Designing a minibinder against polyhydroxyalkanoic acid synthase

A phenylalanine on a loop, directly after a proline, marks the binding site on this target, a polyhydroxyalkanoic acid synthase sequence from Myxococcia. The site also holds leucines and other aromatic residues, along with several arginines and lysines. All structures and binding effects described here come from computation, and none has been measured in a laboratory.

Target sequence: MRHSIAHDLTPDMAQKTARAACDHYTTRFAKYEARIVWRDVSNADISFSAKGLRITGKVAVLAQNLVVDIDIPFLLRPFQGRAVDIVQRELNKWIAKAKSGEIV

Starting binder, 85 residues: NFFDESDKPIAGYATLDGQDFLIIFVGDRVYMFRKINGEEINVSAYEKRLNEKYKALLDGKDDDPDKVLDDIDEFVSLIKKLANQ

The binder's first two strands lie against target F74, L75 and P78, and its helix 1 covers P78 and the loop phenylalanine, F79. Its helix 2 runs from target R28 and F29 to K51 and L53. Each mutant is made from the current lead and compared with it, beginning with the starting binder.

Computationally, the binder carrying G12L and K80R binds unfavorably compared with the current lead. On strand 1, G12 only grazes target F74, whereas leucine reaches target L75, and binder I23 and F25 lose their contact with F74. On helix 2, arginine keeps the hydrogen bond from position 80 to the backbone of target K51. The leucine may disturb how the strands sit, but the effects of the changes cannot be separated. Neither is kept.

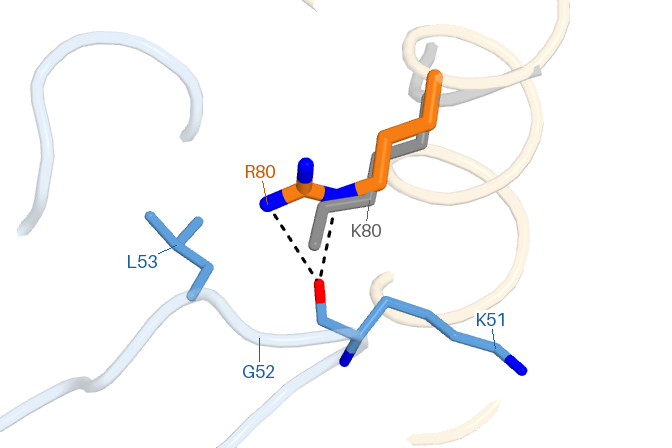
K80R beside target K51, G52 and L53, with the old side chain in gray, the new one in orange and target residues in blue. Each close-up shows one of several predicted models, with close polar atoms joined by dashes; a bond that most other predictions lack is treated as absent in the text.

There is reason to expect that D4W with A56S makes binding neither stronger nor weaker. Binder loop position 4 has no lasting contact with the target as either aspartate or tryptophan, and position 56 on helix 1 only brushes target R82 before and after. Elsewhere, binder I10 gains contact with target P78 and binder D62 a backbone hydrogen bond with target R82, without evident benefit. The lead stands.

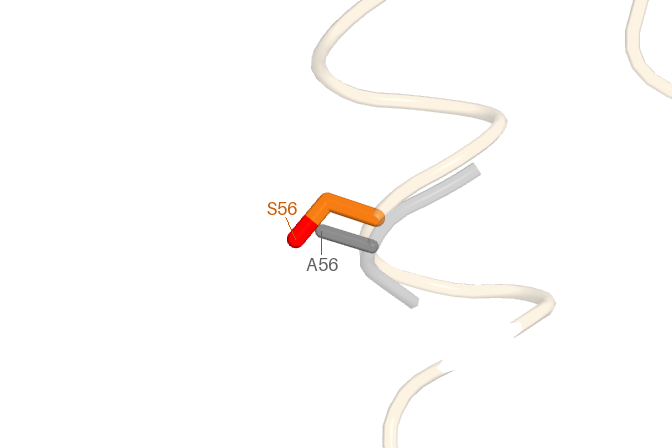
A56S, with no target residue near enough to be drawn.

The complex formed by the target and the binder bearing G12Q is likely no different in strength from that of the current lead. Glutamine rests against target F74, which glycine hardly reaches, while binder F21 meets target L75 and binder D62 forms a backbone hydrogen bond with target R82. Position 12 thus appears to have room for a side chain without needing one. Glycine stays.

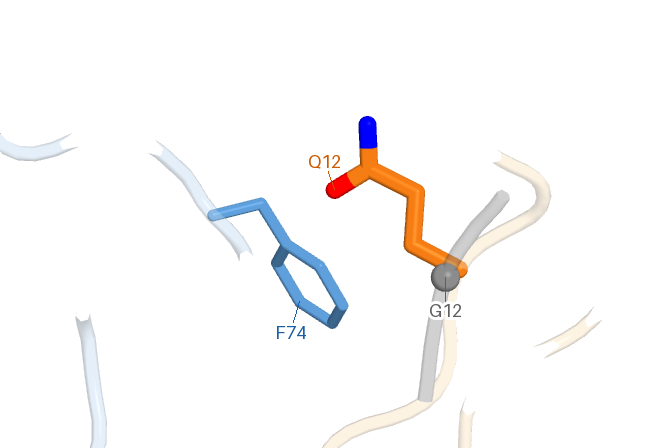
G12Q beside target F74.

Predicted affinity following F75R, with the current lead as reference, decreases sharply. Binder F75 on helix 2 lies against target F79, and the mutant cannot be placed reliably on the target. The likely reason is that a flexible, charged side chain replaces an aromatic ring in nonpolar surroundings, where a charge is costly to bury. The change is dropped.

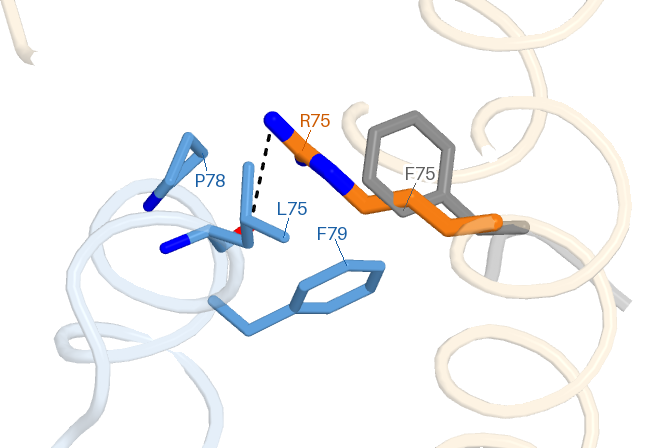
F75R with target L75, P78 and F79.

For Y54L with D66E, predicted binding moves in neither direction. On helix 1, Y54 covers target P78 and F79, while leucine makes no persistent contact. On helix 2, glutamate retains the salt bridge from position 66 to target R28 and the contact with F29, and also pairs with target K31. Binder I72 picks up target F79. Gains and losses may cancel, or each may matter little, and the lead is unchanged.

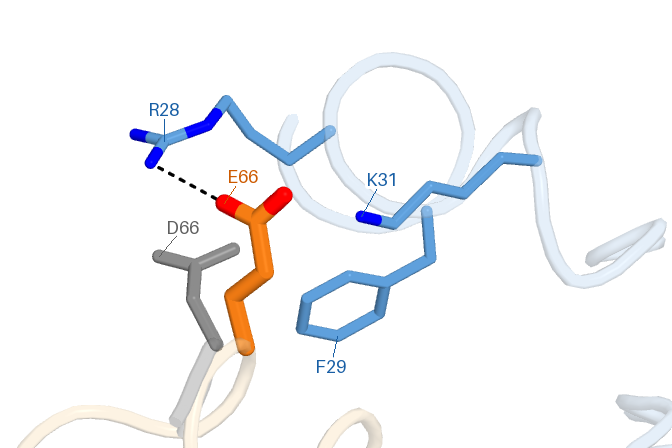
D66E with target R28, F29 and K31.

G60Y with D66E, when compared with the current lead, produces equivalent modelled binding. Binder G60, in the loop between the helices, only skims target R82, whereas tyrosine leans against it and makes a backbone hydrogen bond. Binder E66 again adds a salt bridge to target K31. That bridge brings no net gain in either pairing, perhaps because water competes for the charges. Neither change is carried forward.

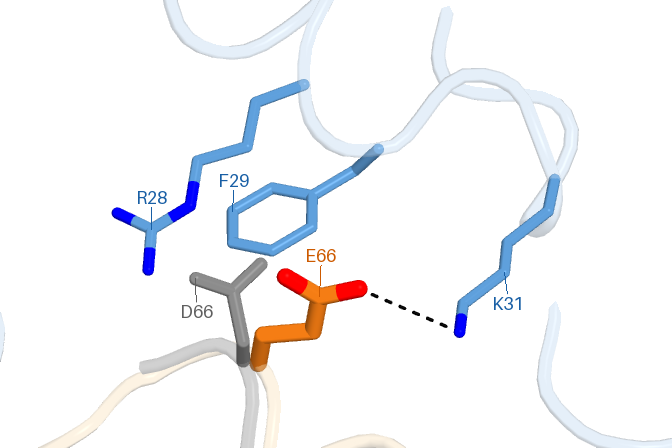
D66E, from the mutant that also carries G60Y, with target R28, F29 and K31.

Computationally, the binder carrying F2Y and I79K binds very unfavorably compared with the current lead. Binder F2, in a loop, lies along target R77, and I79 on helix 2 is in marginal contact with target L75. The mutant has no dependable bound arrangement, so its contacts are unknown. Putting a charge near a target leucine seems more disruptive than adding a hydroxyl to a ring, but neither change is tested alone. Both are discarded.

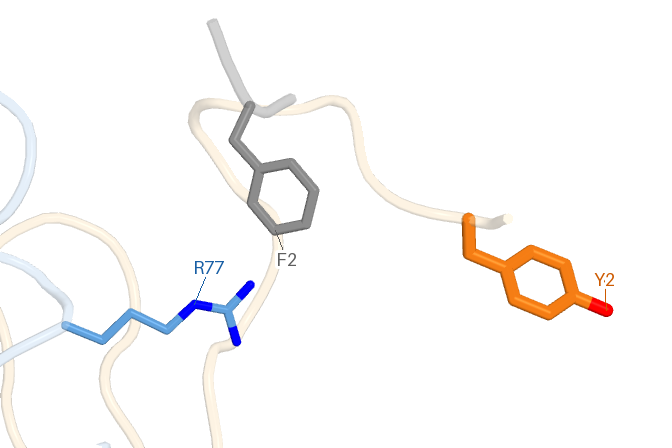
F2Y beside target R77, with the mutant laid onto the earlier design's pose.

There is reason to expect that K61R with L69P makes binding much weaker. Binder K61 is a loop residue with no regular target partner, but L69 nestles among target F29, Y32 and F48. No convincing complex emerges for the mutant. Proline is the plausible cause, since it removes the leucine from this aromatic cluster and lacks the backbone NH that helps hold helix 2 together, though K61R cannot be excluded. The lead stands.

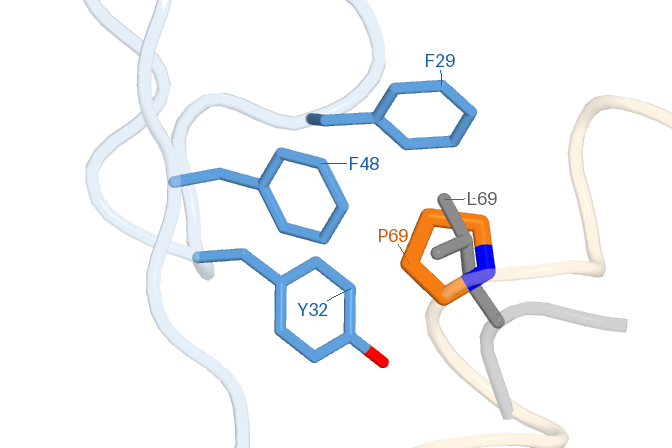
L69P with target F29, Y32 and F48.

The complex with the binder bearing F25L and D73A is likely looser than with the current lead. On strand 2, F25 spans target F74, L75 and P78, and the smaller leucine loses L75. On helix 2, D73 contacts target Y32 and holds target K51 by a salt bridge and a hydrogen bond to its backbone, while alanine only grazes Y32, A50 and K51. Binder F75 also loses target F79. Thinner cover of the hydrophobic patch may contribute, and the pair is not kept.

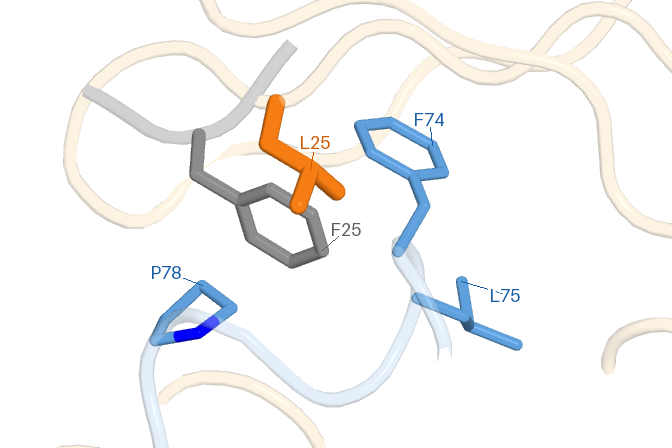
F25L with target F74, L75 and P78.

Computed affinity following D63E and K80M, with the current lead as reference, is maintained. At binder loop position 63, glutamate preserves aspartate's contact and salt bridge with target R89. Methionine at position 80 gives up the hydrogen bond to the backbone of target K51 and scarcely meets that residue, which suggests the bond is dispensable. The lead keeps D63 and K80.

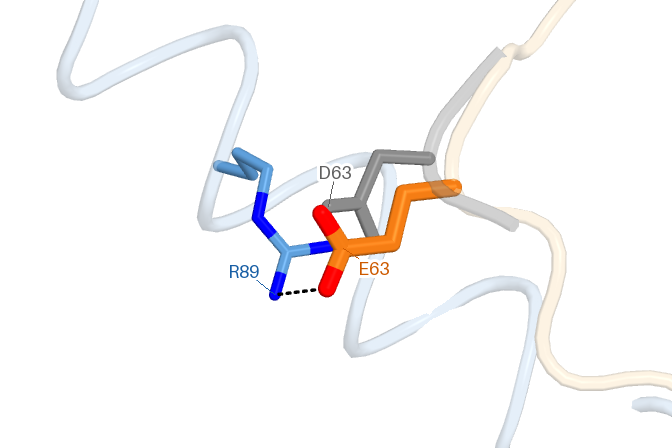
D63E beside target R89.

For I72Q, the predicted direction of binding is downward. Both side chains at this helix 2 position sit against target L76, and binder I10 even gains target P78, so the contacts alone do not explain the result. A reasonable inference is that the amide must shed water to lie against a leucine side chain that offers no hydrogen bond in return. Isoleucine stays.

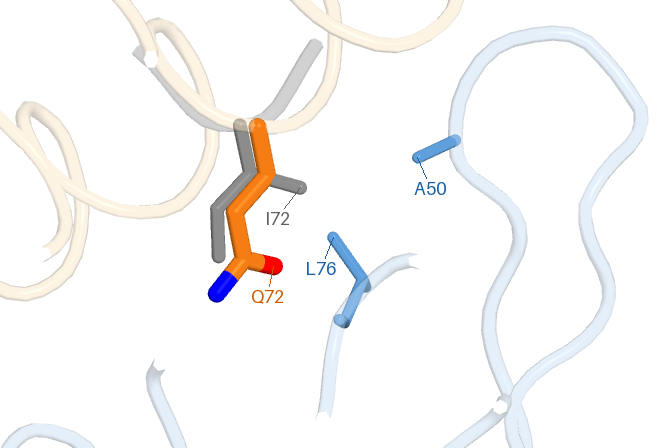
I72Q with target A50 and L76.

I10L with D73A, when compared with the current lead, produces tighter predicted binding. On strand 1, isoleucine meets only target F74, while leucine, branching farther from the backbone, also reaches R77 and P78. Binder A73 again gives up aspartate's polar bonds to target K51, so these appear unnecessary. The leucine's wider reach may help, as may alanine's preference for helices, but neither change is isolated. This mutant becomes the current lead, and both changes carry forward.

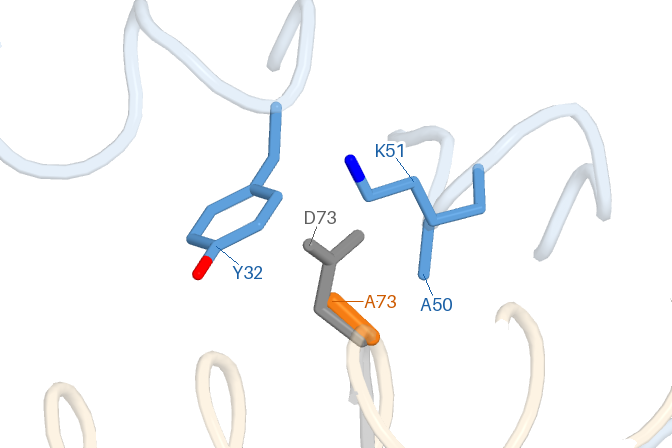
D73A with target Y32, A50 and K51.

Computationally, the binder carrying S77E and I79Y binds far less favorably than the current lead. On helix 2, S77 rests against target K51, whereas glutamate hardly engages it despite the opposite charge. Binder I79 contacts target L75 in this lead, and tyrosine does too, but binder L10 loses target P78 and binder F25 loses target L75. The bulkier ring may push the strands out of position, although S77E could share the blame. Both are dropped.

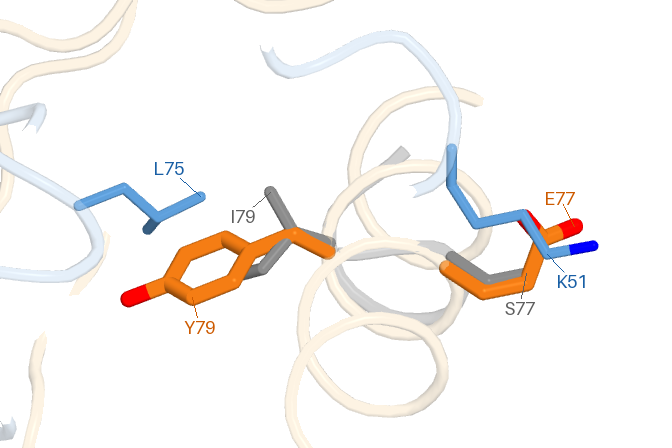
I79Y and S77E with target K51 and L75.

There is reason to expect that D63E with L69H makes binding much weaker. In the lead, D63 pairs with target R89 and L69 sits among target F29, Y32 and F48, while the mutant's position on the target is uncertain. Since D63E is tolerated alongside K80M, suspicion falls on histidine, whose polar ring probably fits the aromatic cluster less well than leucine. The lead is unchanged.

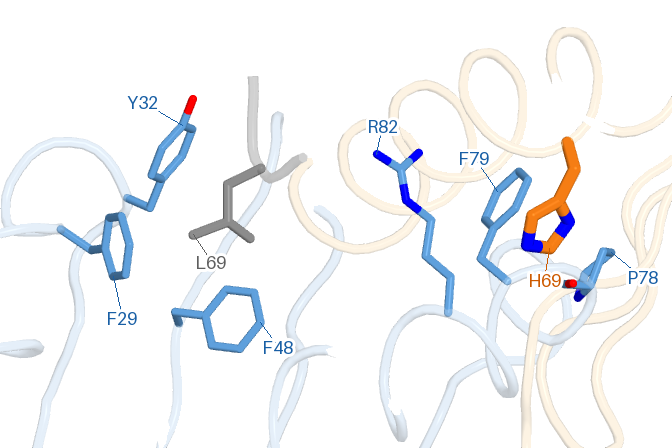
L69H laid onto the earlier design's pose, with target F29, Y32, F48, P78, F79 and R82.

The complex with the binder bearing V76W is likely looser than with the current lead. Valine on helix 2 fits against target K51 and L53. Tryptophan keeps both, reaches target L75 and donates a hydrogen bond to the K51 backbone. However, binder F75 and I79 lose target L75, and binder S77 loses target K51. The large ring seems to make its contacts at its neighbors' expense, and valine stays.

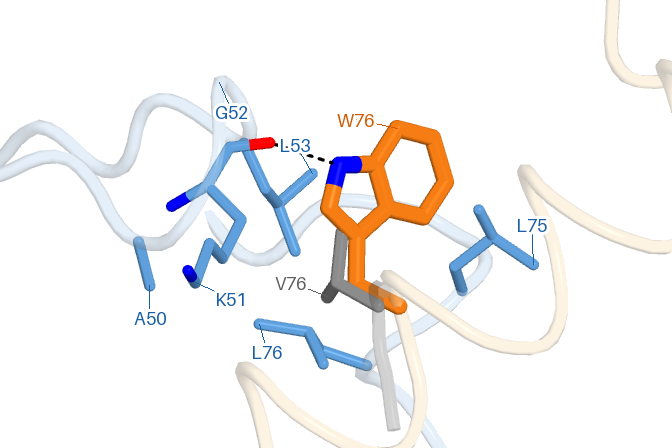
V76W with target A50, K51, G52, L53, L75 and L76.

Predicted affinity following D62E, with the current lead as reference, is maintained. This binder loop residue makes a backbone hydrogen bond with target R82 in both forms, and such a bond should depend little on side-chain length. The change is not adopted.

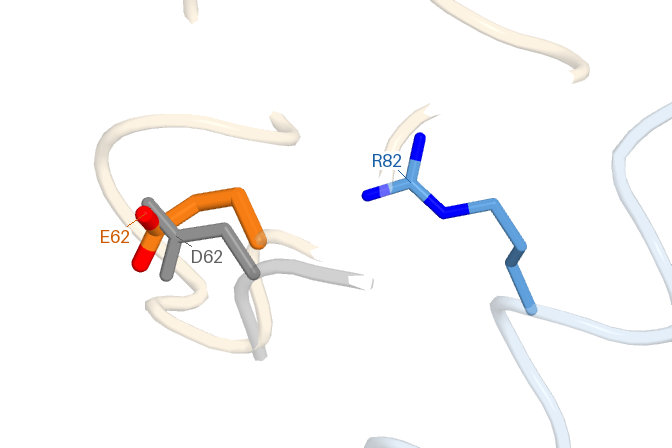
D62E beside target R82.

For F75Y, the predicted direction of binding is upward. In the current lead, this helix 2 phenylalanine contacts target L75 and F79. Tyrosine stays against F79, meets target L76 and forms a hydrogen bond to the backbone of target L75. Binder I23 gains target L75 and binder D63 a backbone hydrogen bond with target R89, while binder L10 loses target P78. Unlike arginine, tyrosine keeps the aromatic ring, and its hydroxyl probably helps by satisfying a backbone group. The change is kept.

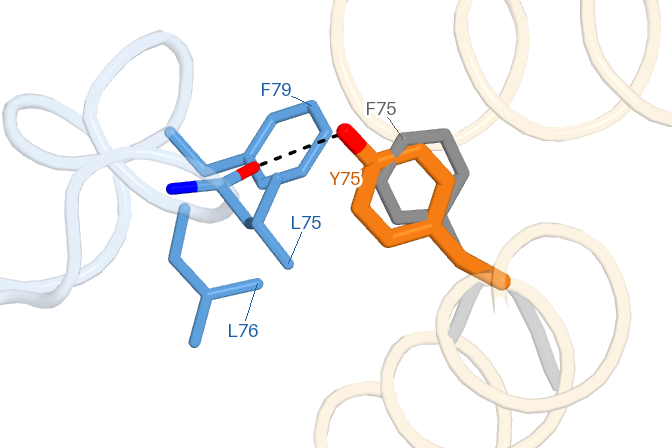
F75Y with target L75, L76 and F79.

The best design overall carries I10L, D73A and F75Y, and is predicted to bind far better than the starting binder, with a confidently modelled interface.

Final binder: NFFDESDKPLAGYATLDGQDFLIIFVGDRVYMFRKINGEEINVSAYEKRLNEKYKALLDGKDDDPDKVLDDIAEYVSLIKKLANQ

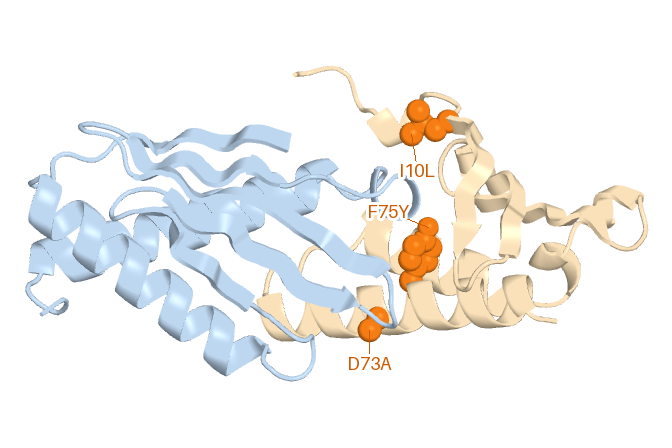
The final complex, with the target in pale blue, the binder in pale orange and the side chains changed by I10L, D73A and F75Y as orange spheres.

The predictions favor a closely fitted hydrophobic face on binder helix 2: leucine at 69 for target F29, Y32 and F48, isoleucine at 72 for target L76, a compact valine at 76 for target K51 and L53, and isoleucine at 79 for target L75. At binder position 75 they favor tyrosine, which offers a ring to target F79 and a hydrogen bond to the nearby backbone. Binder L10, I23 and F25 provide nonpolar cover for the target stretch from F74 to P78, with L10 favored in combination with a small alanine at 73.

Acidic binder residues at 63, 64, 66 and 70 complement target R82, R89, R28 and K31, though mutants that lengthen the acids at 63 or 66 show no predicted gain. The results argue against positive charge at binder position 75, a polar amide at 72 and a bulky ring at 76. Less directly, because the changes come in pairs, they argue against proline or histidine at 69 and lysine or tyrosine at 79. Added contacts are not enough for tighter predicted binding, least of all when a larger side chain displaces its neighbors from the hydrophobic patch.